Designing a helical minibinder against UreF

The surface this binder covers on the urease accessory protein UreF, from a Gammaproteobacteria bacterium, is mostly helical. It is a patch of leucines and aromatic side chains bordered by polar residues and a short loop.

Target sequence: MFFEHGLARTDIPVLLRVYDATRDGDDEGALWWSRQLLAMRETAELRLEDLSMGAALLRLLPELGVLVPAAELPFAAAFAIGASAWNVDPTDACAGYAWSWSEQQVAAAIKLVPLGHTAGQRLLLALGERIEQAVTIASGLGDEELGMSLPGLAIASARHETQYTRLFRS

Starting binder, 83 residues: MSKIEEIEEAIEIFKRLFRKPKKVSPKDRGAYYAALQILKLRVKELYKKIKDSEGDLDEDEEEDLEKLEKILEKIEKIIEELQ

A model of the two together, with the target as the first chain:
Amino acid sequence: MFFEHGLARTDIPVLLRVYDATRDGDDEGALWWSRQLLAMRETAELRLEDLSMGAALLRLLPELGVLVPAAELPFAAAFAIGASAWNVDPTDACAGYAWSWSEQQVAAAIKLVPLGHTAGQRLLLALGERIEQAVTIASGLGDEELGMSLPGLAIASARHETQYTRLFRS
Amino acid sequence: MSKIEEIEEAIEIFKRLFRKPKKVSPKDRGAYYAALQILKLRVKELYKKIKDSEGDLDEDEEEDLEKLEKILEKIEKIIEELQ
């Protein structure tokens, strides 16, 4: 499973669009893009997890002075709303989101495989360079390119695969 | 309230929320981490804006940069403790 290819073509491009909609006061646009991102999730379980993470952030943001347009949105949309409200550079917001999402995945993996803190930190460091690559890819995508899987990607059996995402669409 | 004072107030809110050692769900930890990442990015943006301004920095601007550096250290420490 290739997180950089998935994030780069789904979460991060939608984050940028929600960011812009939020800056423009376009709540309808932010909600519309949120629905597009949820439609890209392969299973009900993935959609529910995404909304649960987003809702947790959306409960916190008003305490920090950020107005939110809904109680439940995908995590990337909630992140975009917070970053936009504070005029964080959109490229930096994408990277921060990818780190936050990757942090959650590493914590879950540590529970399944006892890697220890040092191994977990090495994994996060190794992901940093891939996150920068994903942000670059996402920044270049047009609206009609979102959700597109890379041609020729194969489902790797070590991935076991459906518990995280649909491994390939291509 | 200045942007720096707003950030300092936000840090106090995080400290209060985190100092209640209730059972914290993984999703709540993830939300705190994400919010702290956004706050850290805001601090860096404000720092760069002052640092990159043309001309010499006045005394107030130099003081603001020093405050932002200390705030960033506080945020990074909170993030490390959360992990």

The binder's second helix makes most of the starting contacts, running from the target's Ser52 and Met53, past Leu57, Phe75 and Phe79, to Trp86 and Val88. All structures and outcomes here are computed, not measured, with each effect judged by comparing modelled interfaces. Every mutation is in the binder, and each round is compared with the baseline, the best design up to that point.

1. A35R+L41N is predicted to weaken binding severely. In the baseline, the binder's Ala35 rests on the target's Leu60, and its Leu41 lies against the target's Val88 and Asp92. The variant cannot be placed reliably, so its contacts are unknown. A long, charged arginine probably fits poorly beside leucine, and asparagine offers valine less nonpolar surface, but either could be responsible. The starting design remains the baseline.

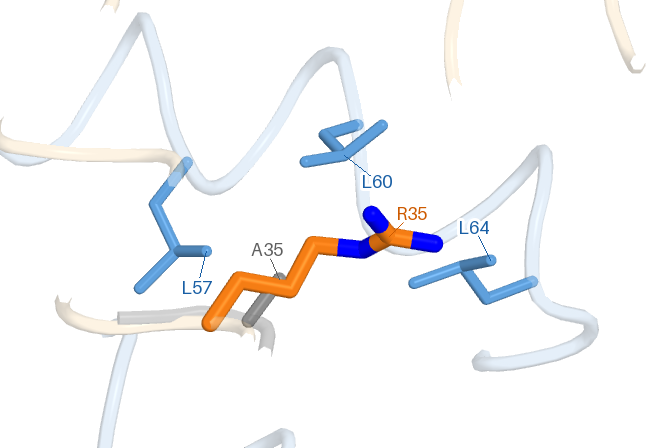
A35R, with the variant overlaid on the earlier design's pose near target Leu57, Leu60 and Leu64; close-ups show the old side chain in gray, the new one in orange and target residues in blue. Dashes in these pictures mark polar contacts in a single prediction; the discussion ignores those that don't recur across predictions.

2. L17A+E45Q is expected to be a stronger binder. The binder's Leu17 only grazes the target's Leu60 and Glu63, and alanine there has no lasting contact. At position 45, a glutamate that hardly reaches the target's Asn87 becomes a glutamine that hydrogen bonds to the backbone of Asn87 and Asp89 and packs against Val88. The binder's Ile13 also settles against the target's Glu63. Glutamine plausibly suits this loop because it can donate hydrogen bonds and brings no negative charge near Asp89, though its effect is not isolated. Both mutations enter the baseline.

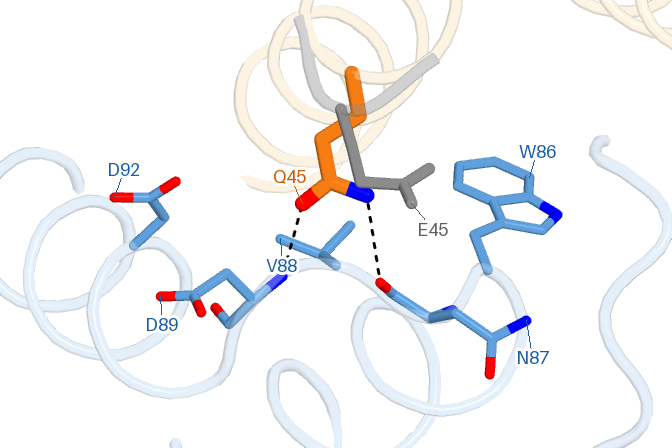
E45Q with target Trp86, Asn87, Val88, Asp89 and Asp92.

3. With I13R+Y32H, computed binding goes up. The mutated side chains do little to explain it: Arg13 only brushes the target's Glu63 and Gly65, where isoleucine packed on Glu63, and His32 lies on the target's Leu60 just as tyrosine did. The gains are elsewhere on the binder's first helix, where Ile7 and Ala10 now meet the target's Trp86 and Ala17 meets Glu63. That helix may be seating more closely. Both mutations are carried forward.

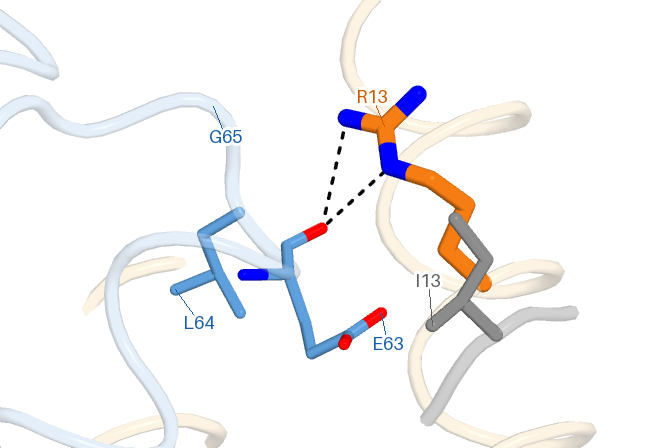
I13R with target Glu63, Leu64 and Gly65.

4. F14L+Q45K leaves predicted binding about the same. The binder's Leu14 packs on the target's Leu64, which phenylalanine scarcely touched. Lys45 keeps the hydrogen bond to the target's Asn87 backbone and lies along Trp86 and Asn87, but gives up Val88 and Asp89. The binder's second helix gains some packing while the first loses the contacts it picked up in round 3. These changes may cancel, and the baseline stands.

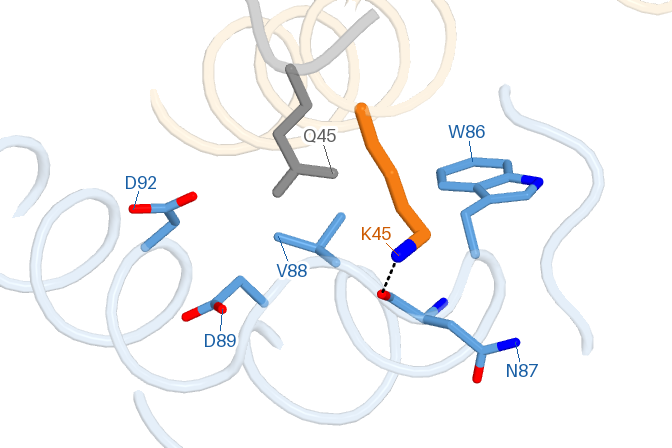
Q45K with target Trp86, Asn87, Val88, Asp89 and Asp92.

5. Y33R+K77E is expected to hurt. The binder's Tyr33 packs against the target's Ser100 and Glu103, and arginine trades that for a hydrogen bond to Gln104. Position 77, on the binder's third helix, has no steady target contact with either residue. The likelier cause is that a flexible side chain replaces the ring's broad surface poorly, although an indirect effect of K77E remains possible. Neither is kept.

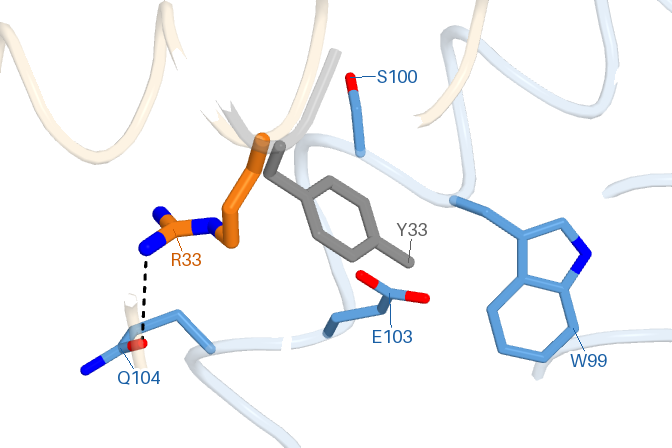
Y33R with target Trp99, Ser100, Glu103 and Gln104.

6. For A31M+A34V, computed binding drops sharply, and the pair is discarded. The binder's Met31 keeps alanine's contacts with the target's Ala56 and Leu57 and adds Phe75. Val34 still touches the target's Phe75 and Phe79 but loses Leu57. The binder's first helix also loses packing on Trp86 and Glu63. Alanines in a hydrophobic patch can look like room to grow, but these probably let the helix lie close, so extra bulk could prop it away.

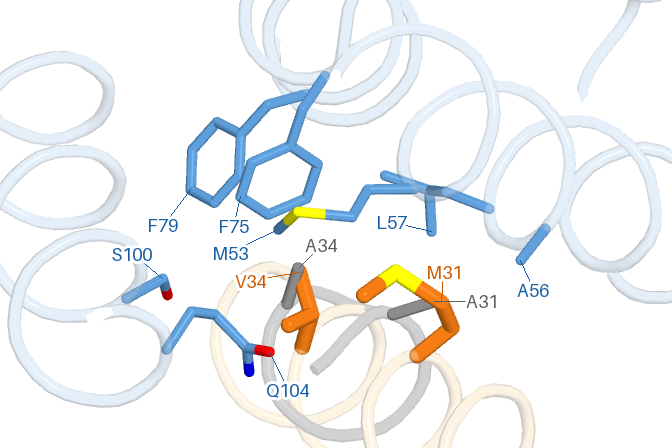
A31M and A34V with target Met53, Ala56, Leu57, Phe75, Phe79, Ser100 and Gln104.

7. P26R+A31R is expected to be a much weaker binder. Arg26 forms a salt bridge with the target's Glu49, replacing the backbone hydrogen bond from the binder's Pro26 to the target's Gln104. Arg31 still packs on the target's Ala56 and Leu57 but brings positive charge close to Arg59. Farther along, the binder's Gln45 loses its packing on the target's loop. Repulsion may add to the crowding suspected with Met31, and the new salt bridge does not rescue the pair. The baseline is unchanged.

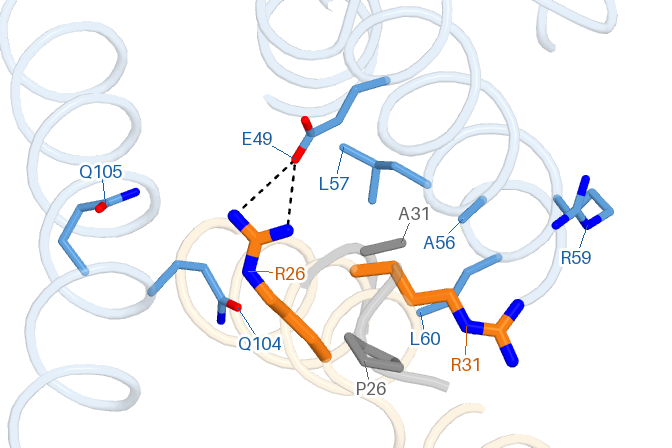
A31R and P26R with target Glu49, Ala56, Leu57, Arg59, Leu60, Gln104 and Gln105.

8. R29Y+L39M makes little difference to computed binding. The binder's Arg29 is barely in reach of the target's Gln104, whereas tyrosine packs on Glu103 and hydrogen bonds to it. Met39 touches the target's Leu64 and Trp86 as leucine does, which makes sense for a flexible, nonpolar residue of similar size. The added contacts bring no clear predicted gain, and neither mutation is adopted.

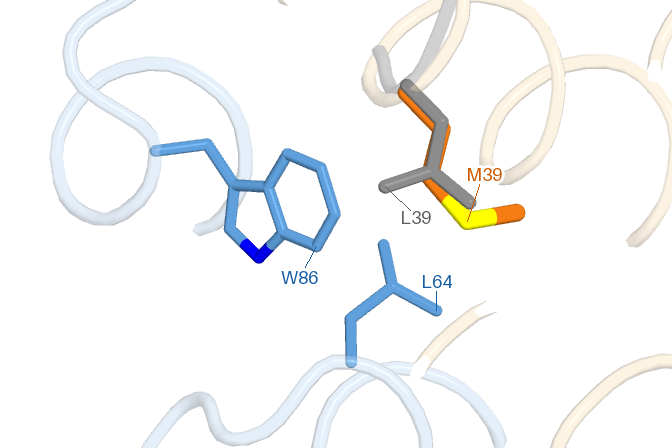
L39M with target Leu64 and Trp86.

9. I38Y+L39Y is expected to hurt badly. In the baseline, the binder's Ile38 nestles against the target's Phe79, Gly82, Ala83 and Trp86, with Leu39 beside it on Leu64 and Trp86. The prediction finds no dependable arrangement for the variant. Adjacent tyrosines, each rigid and tipped with a hydroxyl, may be too much for this nonpolar site. Both are dropped.

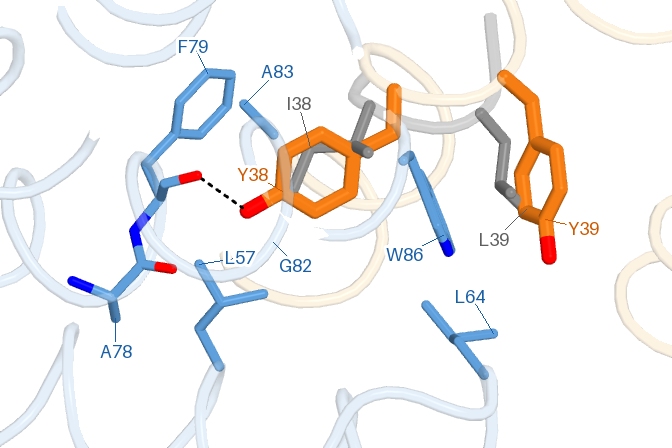
I38Y and L39Y with target Leu57, Leu64, Ala78, Phe79, Gly82, Ala83 and Trp86.

10. K27R+Y33E is predicted to weaken binding. Like the lysine it replaces, Arg27 packs on the target's Ser52 and Met53, but it exchanges a hydrogen bond to Ser52 for a salt bridge with Glu49. Glu33 loses tyrosine's packing and puts negative charge beside the target's Glu103. That mismatch is the more obvious suspect, although the loss with arginine in round 5 suggests that the missing ring matters too. The baseline stays.

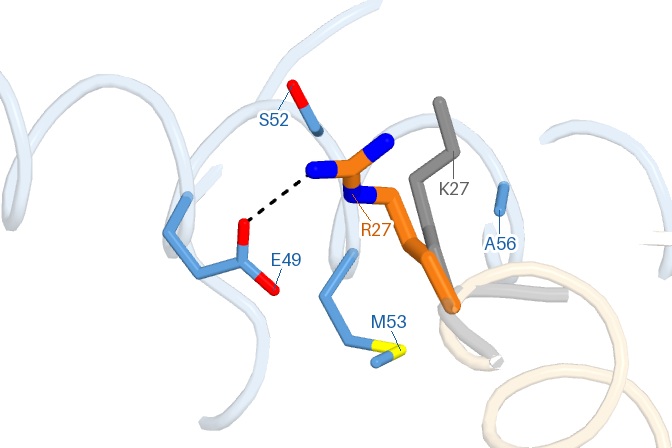
K27R with target Glu49, Ser52, Met53 and Ala56.

11. With I7Y+A35Q, computed binding falls steeply. The baseline has the binder's Ile7 on the target's Trp86 and its Ala35 on Leu64, while the variant has no trustworthy pose to inspect. As in round 1, a longer polar residue replaces Ala35, which suggests that this leucine-lined spot prefers something small and nonpolar. Tyr7 could also contribute, and neither mutation is retained.

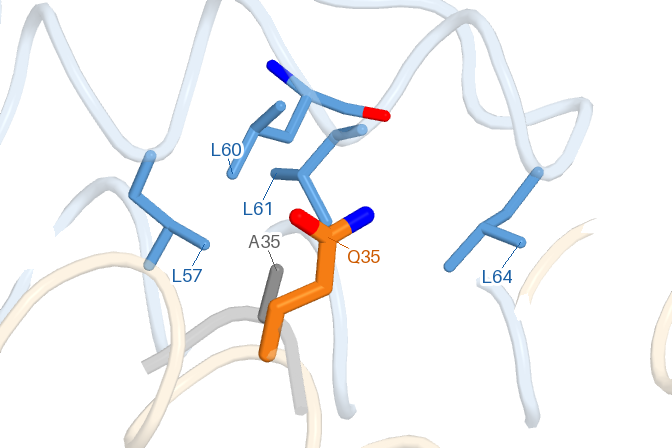
A35Q with target Leu57, Leu60, Leu61 and Leu64.

12. L41M+R42Q is predicted to weaken binding greatly and is set aside. The binder's Met41 keeps leucine's contacts with the target's Val88 and Asp92 and also reaches Phe79 and Ala93. Gln42 still lies on the target's Trp86 but lacks arginine's hydrogen bond to that residue's backbone. The binder's Ala10, Ile38 and Gln45 each lose some packing as well. The missing hydrogen bond may matter, or methionine's longer reach may disturb the fit.

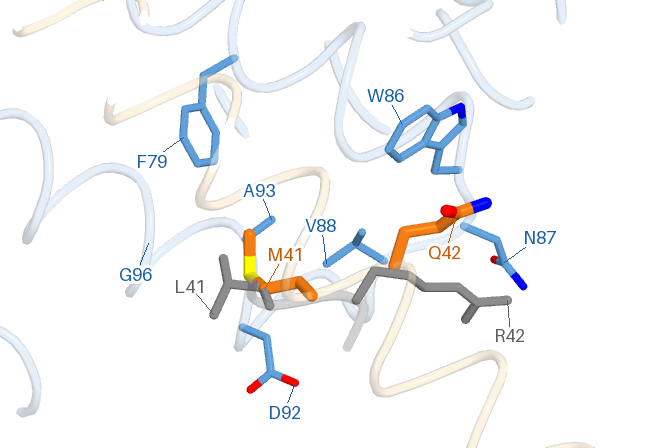
L41M and R42Q with target Phe79, Trp86, Asn87, Val88, Asp92, Ala93 and Gly96.

13. G30Y+I38V is expected to bind far more weakly. The binder's Gly30 hardly contacts the target, while tyrosine packs on Met53, Phe75, Ser100 and Gln104 and hydrogen bonds to the backbone of Trp101. The shorter Val38 keeps the target's Phe79, Gly82 and Trp86 but loses Ala83, and the binder's Ile7, Ala17 and Leu39 shed contacts too. The new ring may act as a wedge, or valine may underfill its pocket. Neither joins the baseline.

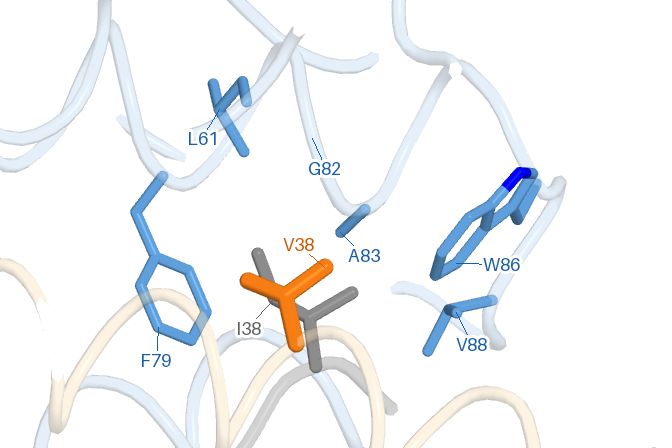
I38V with target Leu61, Phe79, Gly82, Ala83, Trp86 and Val88.

14. Y33H+A34W sends computed binding far down. The binder's His33 only skims the target's Glu103, losing tyrosine's packing there and on Ser100. Trp34 keeps the target's Phe75 and Phe79 and spreads onto Tyr97, Ser100, Trp101 and Gln104, but leaves Leu57. As with valine in round 6, a larger residue at 34 coincides with losing Leu57 and first-helix contacts, which hints at a displaced binder. The baseline holds.

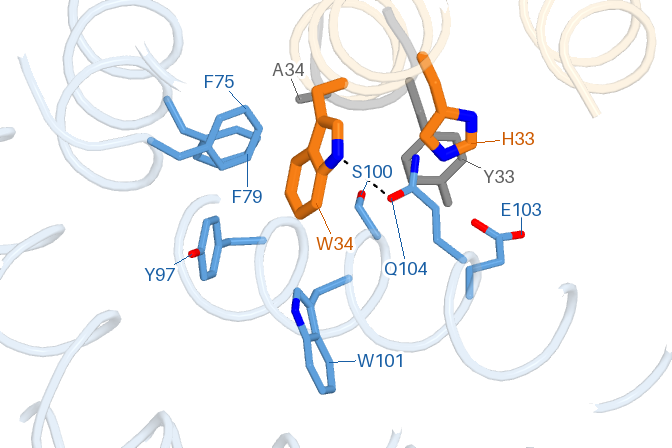
A34W and Y33H with target Phe75, Phe79, Tyr97, Ser100, Trp101, Glu103 and Gln104.

15. P26N+I38Y is expected to hurt a great deal. The binder's Asn26 has no lasting target contact, so proline's backbone hydrogen bond to Gln104 is gone. Tyr38 keeps the target's Phe79, Gly82 and Ala83, reaches Leu61 and hydrogen bonds to the backbone of Ala78 and Phe79, but leaves Trp86. The binder's Arg42 also loses its hydrogen bond to Trp86. Taken with rounds 9 and 13, this suggests that isoleucine is about the size the pocket takes. The pair is not kept.

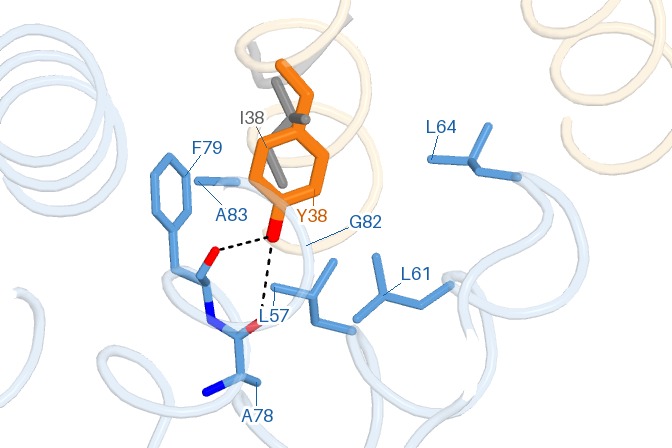
I38Y with target Leu57, Leu61, Leu64, Ala78, Phe79, Gly82 and Ala83.

16. P26S+L39Y is expected to be a considerably weaker binder. Ser26, like arginine and asparagine before it, lacks the backbone hydrogen bond to the target's Gln104, so proline's rigidity may help position the start of the binder's second helix. Tyr39 touches the target's Leu64 and Trp86 just as leucine does, though the binder's Ala10 and Ala17 lose their contacts. Since methionine appears tolerated at 39, the ring's bulk may also play a part. Both mutations are dropped.

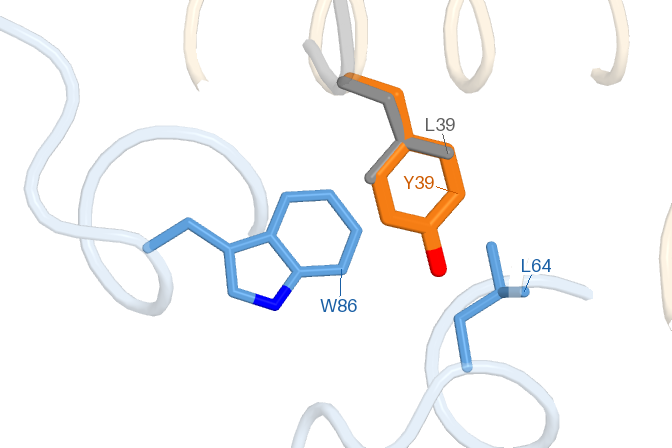
L39Y with target Leu64 and Trp86.

The best design overall is the baseline reached in round 3, carrying I13R+L17A+Y32H+E45Q. It is expected to be a much stronger binder than the starting design, and its interface is predicted with confidence.

Final sequence: MSKIEEIEEAIERFKRAFRKPKKVSPKDRGAHYAALQILKLRVKQLYKKIKDSEGDLDEDEEEDLEKLEKILEKIEKIIEELQ

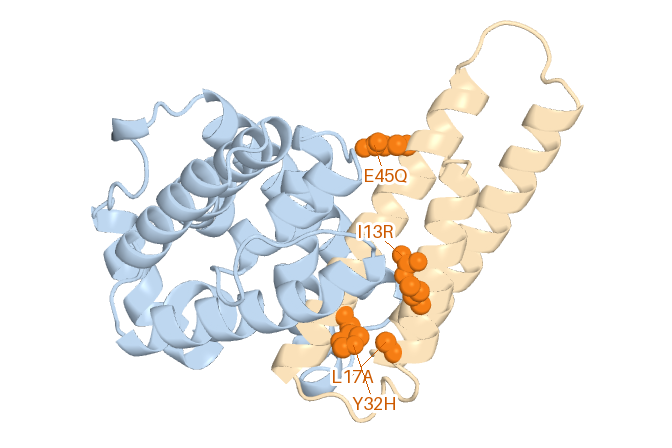
The whole final complex, with the target in pale blue, the binder in pale orange and side chains that differ from the start as orange spheres.

Because the mutations come in pairs, preferences at individual positions are inferences. The predictions favor a second helix that lies close to the target, with small residues at binder positions 30, 31, 34 and 35 and medium nonpolar ones further along. That means isoleucine at 38 against the target's Phe79 and Trp86, leucine or methionine at 39, and leucine at 41 beside the target's Val88. The first helix adds to this by resting on the target's Trp86 and Glu63.

Around the edge, the predictions favor the binder's Pro26 near the target's Gln104, Tyr33 over Ser100 and Glu103, and Arg42 at the Trp86 backbone. Position 45 seems to want a hydrogen bond donor for the target's loop, with glutamine in the best design and lysine apparently tolerated. The binder's Asp28 salt bridge to the target's Arg59 is present in both the starting and final designs but is untested. The changes to avoid, by these predictions, are bulk at the small positions, tyrosine at 38 or 39, and like charges beside the target's Arg59 or Glu103. Extra contacts from one larger side chain do not pay off in these models when the rest of the interface loosens.